# Substitutions in a minibinder against actin-related protein 2/3 complex subunit 3

Target: MPSGTPLIAYHSSLMDPDTKLIGNMALLPIRSQFKGPAPRETKDTDIVDEAIYYFKANVFFKNYEIKNEADRTLIYITLYISECLKKLQKCNSKSQGEKEMYTLGITNFPIPGEPGFPLNAIYAKPANKQEDEVMRAYLQQLRQETGLRLCEKVFDPQNDKPSKWWTCFVKRQFMNKSLSGPGQ

Starting binder: SLEESFKKILESDSEKEQKEMLKDLLKKNEPSDVLDVMRKFINEIPIEKAPMFFDVIEKFLKQ

All structures and binding outcomes here are computed predictions, not laboratory measurements.

## Proline 31 to leucine, isoleucine 45 to lysine

Predicted affinity falls sharply against the starting binder, the initial baseline. Binder Pro31 only grazes target Cys168, while loop residue Ile45 forms a backbone hydrogen bond with target Leu7. Lysine could keep that bond, and the mutant has no reliable pose, so the cause is unclear.

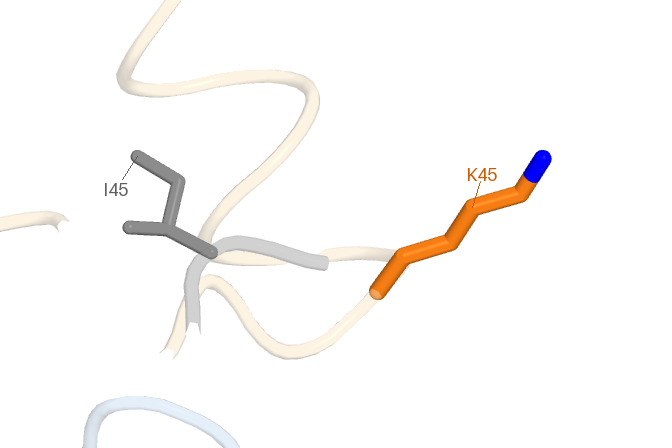
Isoleucine 45 to lysine on the baseline pose, with no target residue near enough to draw; close-ups show old side chains gray, new ones orange and target residues blue. Here and below, any dashes link polar atoms that lie close in one sampled model; only those that persist from model to model count as bonds in the text.

## Glutamate 11 to arginine, glutamate 48 to arginine

This mutant underperforms in silico. Binder Glu11, in helix 1, has no steady target contact, and Glu48, in helix 4, just brushes target Gly4 and Thr5. These contacts do not explain the loss, and the new pose is uncertain.

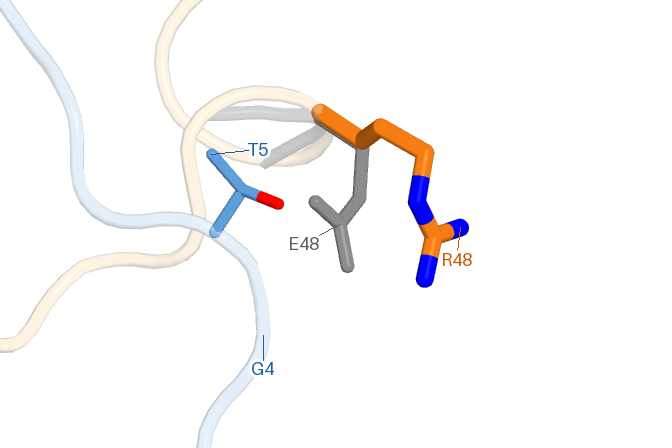
Glutamate 48 to arginine on the baseline pose, near target Gly4 and Thr5.

## Glutamate 58 to leucine, leucine 61 to phenylalanine

Computed binding goes down. Both original helix 4 residues rest on target Trp165, with Leu61 also meeting target Lys164 and Cys168. Phenylalanine may be too bulky here, although no dependable pose supports that inference.

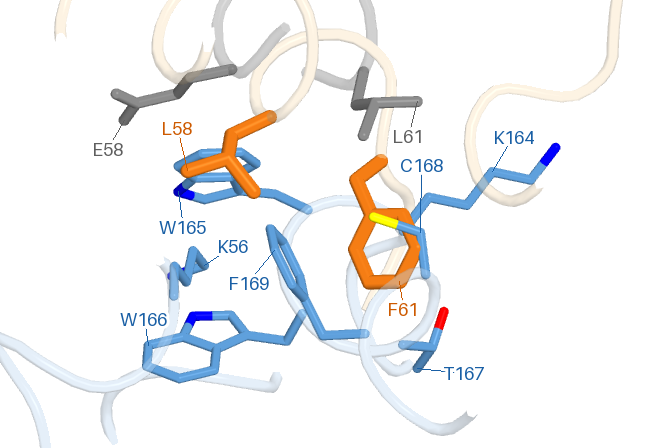
Both substitutions on the baseline pose, around target Lys164, Trp165 and Cys168.

## Glutamate 11 to glutamine, isoleucine 42 to leucine

The modelled interface deteriorates, leaving the pose uncertain. Binder Ile42, in helix 3, nestles against target Leu7, Phe60 and Phe61. Leucine is equally hydrophobic but branches differently and may fit less well; a contribution from position 11 remains possible.

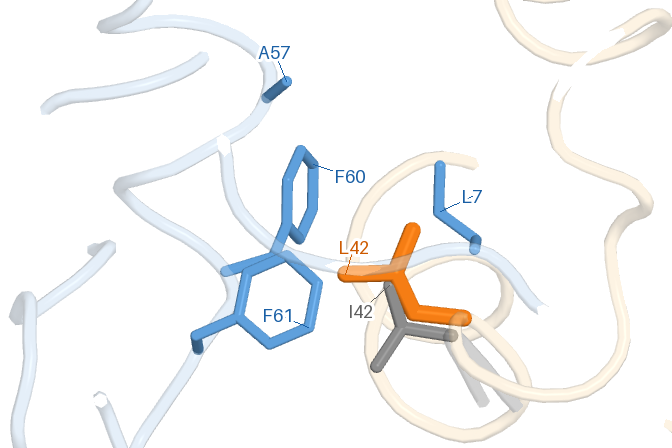
Isoleucine 42 to leucine, beside target Leu7, Phe60 and Phe61.

## Arginine 39 to glutamate, glutamate 58 to tryptophan

The pair is expected to reduce affinity and yields no trustworthy pose. Binder Arg39, in helix 3, lies against target Phe60 and hydrogen bonds to its backbone, the Gln173 backbone and Asn176. Glutamate cannot donate such bonds, and tryptophan at 58 might crowd target Trp165.

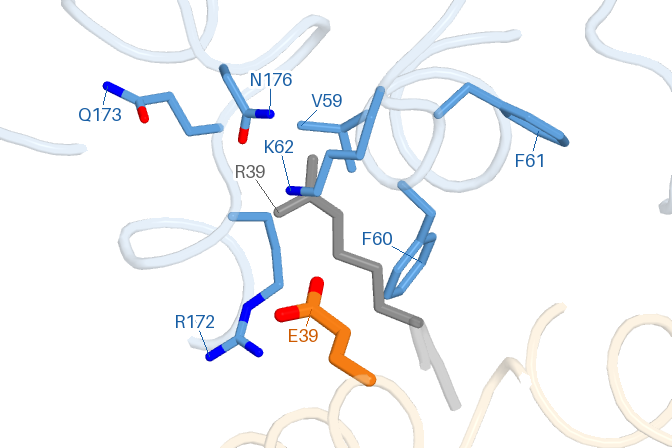
Arginine 39 to glutamate, near target Phe60, Gln173 and Asn176.

## Aspartate 36 to methionine, lysine 62 to glutamine

Computed binding drops steeply, with no convincing pose. Neutral methionine cannot keep the salt bridge from binder Asp36 to target Arg172, a plausible cause. Glutamine also shortens the side chain at 62, which leans on target Trp165.

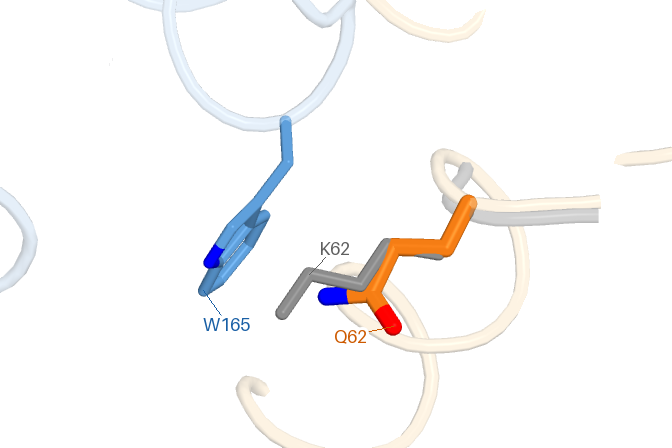
Lysine 62 to glutamine on the baseline pose, beside target Trp165.

## Aspartate 36 to glutamate, arginine 39 to isoleucine

Predicted affinity falls markedly, and the pose is unresolved. Glutamate keeps the charge facing target Arg172 but changes its reach. Isoleucine offers no side-chain hydrogen bond to the backbone of target Phe60. Either could matter.

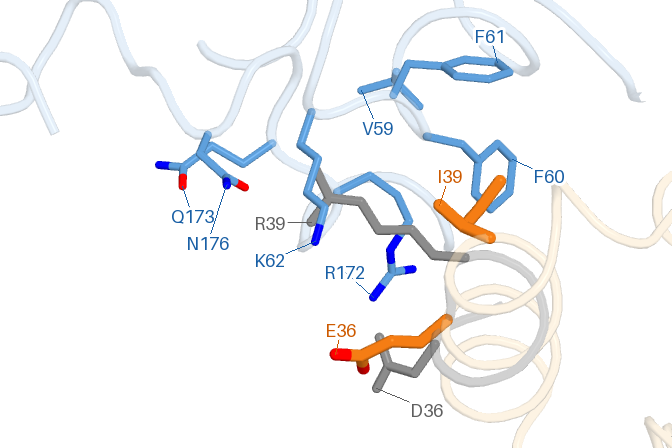
Both substitutions on the baseline pose, near target Phe60 and Arg172.

## Serine 32 to tyrosine, leucine 35 to isoleucine

The mutant underperforms in silico and lacks a reliable pose. In helix 3, Ser32 skims target Cys168, Lys171 and Arg172, while Leu35 sits against target Phe60, Cys168, Phe169 and Arg172. Tyrosine may be too large for this edge, though the substitutions cannot be separated.

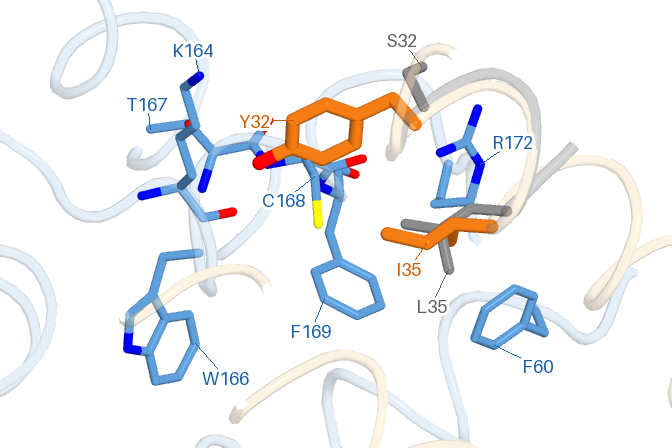
Both substitutions on the baseline pose, around target Phe60, Cys168, Phe169 and Arg172.

## Serine 32 to aspartate, arginine 39 to glutamine

Predicted affinity rises, and this mutant becomes the baseline. Binder Gln39 preserves the packing and backbone hydrogen bond with target Phe60, and trades bonds to target Gln173 and Asn176 for one to Arg172. Asp32 makes the same glancing contacts as serine.

Both substitutions make the binder more negative near target Lys171 and Arg172, which may explain the gain. It comes despite binder Leu35 and Met38 losing contact with target Phe60, and Leu35 with Arg172.

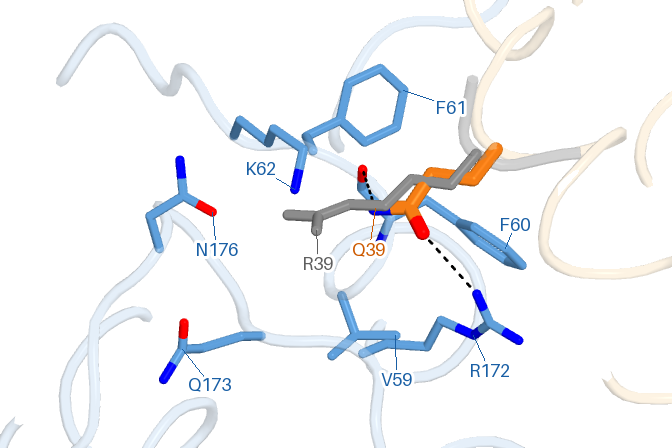
Arginine 39 to glutamine, near target Phe60, Arg172, Gln173 and Asn176.

## Proline 51 to isoleucine, leucine 61 to valine

The modelled interface deteriorates severely, and no pose is dependable. Valine may be too short to span target Lys164, Trp165 and Cys168 as leucine does. Binder Pro51 has no steady target contact, but replacing it could reshape helix 4.

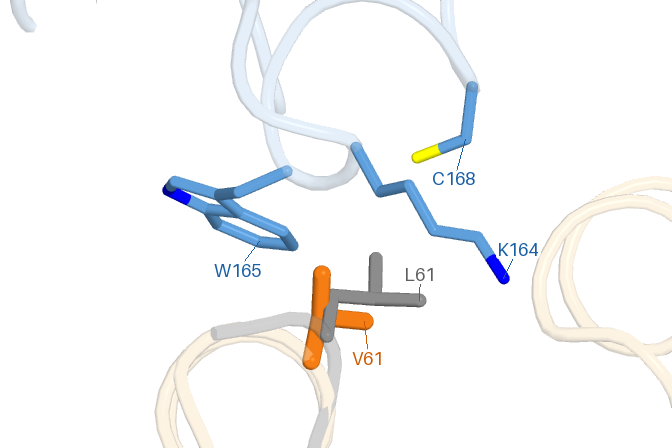
Leucine 61 to valine, beside target Lys164, Trp165 and Cys168.

## Aspartate 32 to serine, phenylalanine 54 to leucine

Computed binding goes down. Binder Phe54, in helix 4, spans target Lys56, Ala57, Phe60 and Trp165, whereas leucine reaches only Trp165, suggesting an underfilled site. Serine makes the same light contacts as aspartate, without its charge. Binder Leu35 and Met38 regain target Phe60, but that does not compensate.

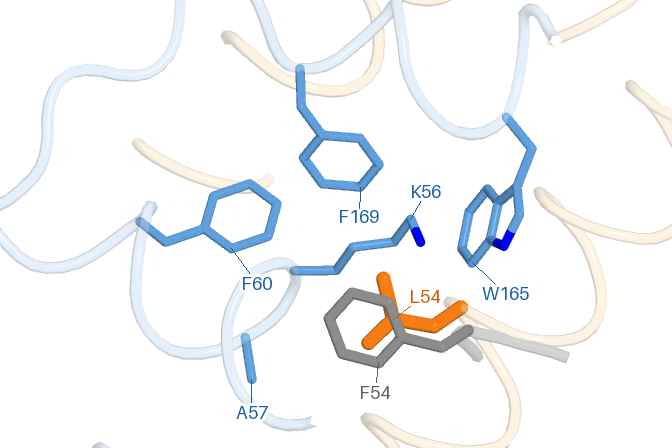
Phenylalanine 54 to leucine, among target Lys56, Ala57, Phe60 and Trp165.

## Leucine 35 to phenylalanine, glutamine 39 to phenylalanine

These substitutions are expected to reduce affinity greatly, and the pose is uncertain. A ring at 39 cannot reproduce glutamine's hydrogen bonds to target Phe60 and Arg172. Another at 35 may crowd target Cys168, where leucine rests.

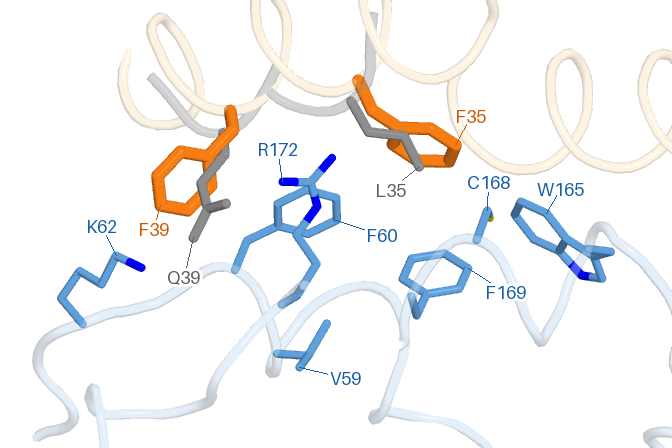
Both new phenylalanines, near target Phe60, Cys168 and Arg172.

## Leucine 35 to isoleucine, alanine 50 to valine

Predicted affinity falls. Binder Ile35 extends its contacts beyond target Cys168 to Phe60, Phe169 and Arg172, and Met38 regains target Phe60. However, Val50 in helix 4 loses alanine's contact with target Leu7, and the backbone bonds from binder Ile45 and Ile47 to target Leu7 and Thr5 disappear. The larger valine may push this target loop away.

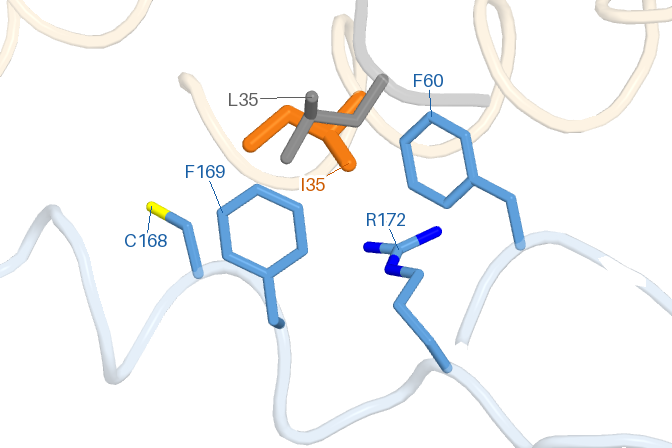
Leucine 35 to isoleucine, among target Phe60, Cys168, Phe169 and Arg172.

## Proline 31 to isoleucine, glutamate 48 to arginine

The modelled interface improves greatly, making this mutant the baseline. Binder Ile31 grazes target Cys168 as proline does, Arg48 brushes target Ser3 instead of Gly4 and Thr5, and Leu35 recovers target Phe60.

These small shifts hardly explain so large a gain. Arg48 also appears in an earlier underperforming mutant, with a different partner and baseline, so neither substitution earns the credit alone.

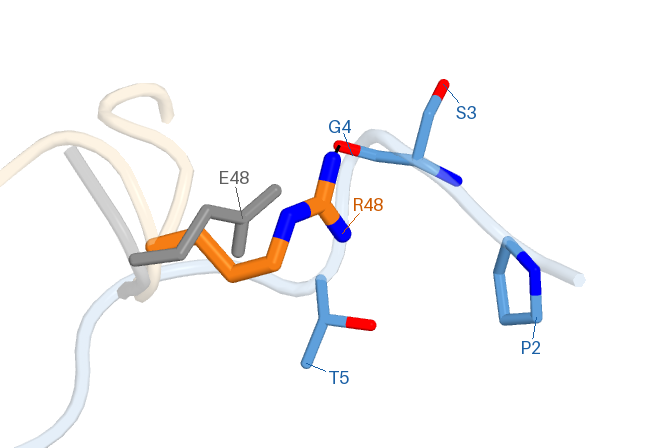
Glutamate 48 to arginine, beside target Pro2, Ser3, Gly4 and Thr5.

## Phenylalanine 54 to leucine, glutamate 58 to lysine

This mutant underperforms in silico. Binder Lys58 lies on target Trp165 as glutamate does. Leu54 touches target Trp165 and Phe169 but gives up Lys56, Ala57 and Phe60, again suggesting that this site needs the broader ring.

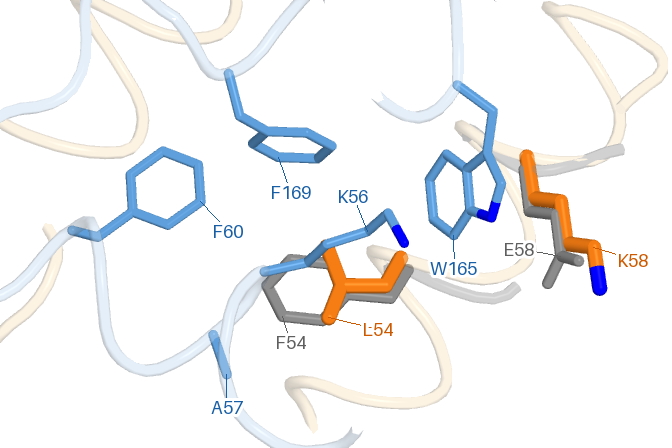
Both substitutions, near target Lys56, Ala57, Phe60, Trp165 and Phe169.

## Leucine 25 to methionine, leucine 61 to isoleucine

Computed binding declines. Neither residue at 25, in helix 2, steadily touches the target. Binder Ile61 keeps target Lys164 and Trp165 but loses Cys168, perhaps because branching nearer the backbone limits its reach.

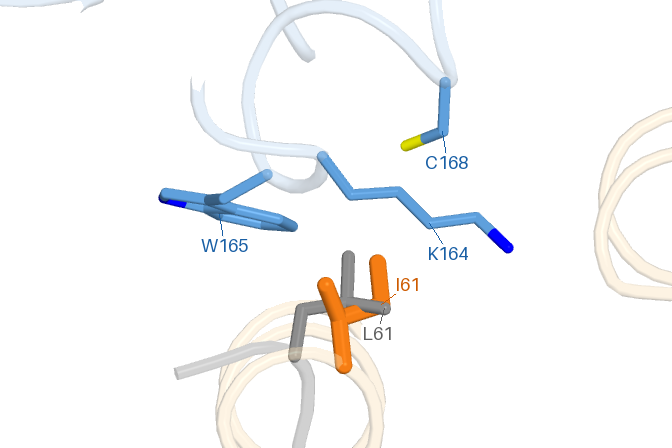
Leucine 61 to isoleucine, beside target Lys164, Trp165 and Cys168.

## Leucine 35 to glutamine, phenylalanine 54 to glutamine

Predicted affinity plunges, leaving no credible pose. Binder Leu35 covers target Phe60, Cys168 and Phe169, while Phe54 meets target Lys56, Ala57, Phe60 and Trp165. Polar amides probably suit this largely hydrophobic surface poorly.

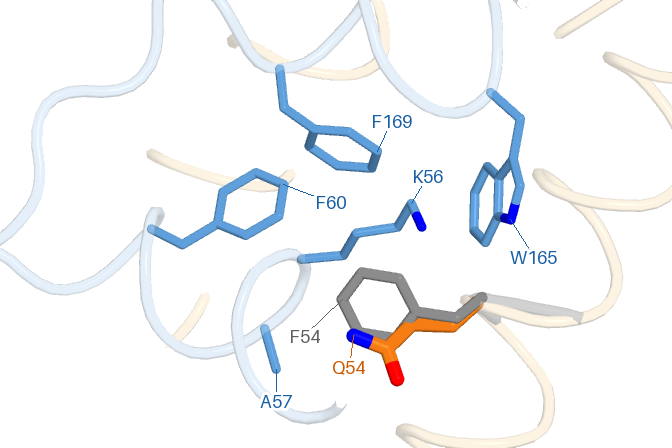
Phenylalanine 54 to glutamine on the baseline pose, near target Phe60 and Trp165.

## The best design and what the target favors

Best binder: SLEESFKKILESDSEKEQKEMLKDLLKKNEIDDVLDVMQKFINEIPIRKAPMFFDVIEKFLKQ

This design carries Ile31, Asp32, Gln39 and Arg48, and far outperforms the start in silico. In its confidently modelled interface, Asp32 forms a salt bridge with target Lys171.

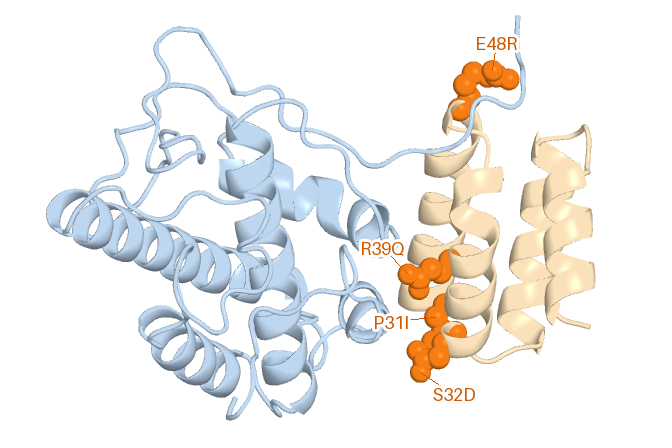
The final complex, with the target pale blue, the binder pale orange and substituted side chains as orange spheres.

Because every mutant pairs substitutions, individual preferences are inferences. The predictions favor a closely fitted hydrophobic core: binder Leu35, Ile42, Phe54 and Leu61 over target Leu7, Phe60, Phe61, Trp165, Cys168 and Phe169. Binder Ile57, Glu58 and Lys62 further cover target Trp165.

At the basic edge, they favor aspartates at 32 and 36 facing target Lys171 and Arg172, and a neutral hydrogen-bonding glutamine at 39. Beside target Thr5 and Leu7, they favor a small Ala50 and intact backbone pairing through binder Ile45 and Ile47. Ile31 and Arg48 are favored together, for unclear reasons.

The predictions argue against smaller or polar residues at 54, changes of shape at 35, 42 or 61, hydrophobic or acidic residues at 39, and replacing Asp36.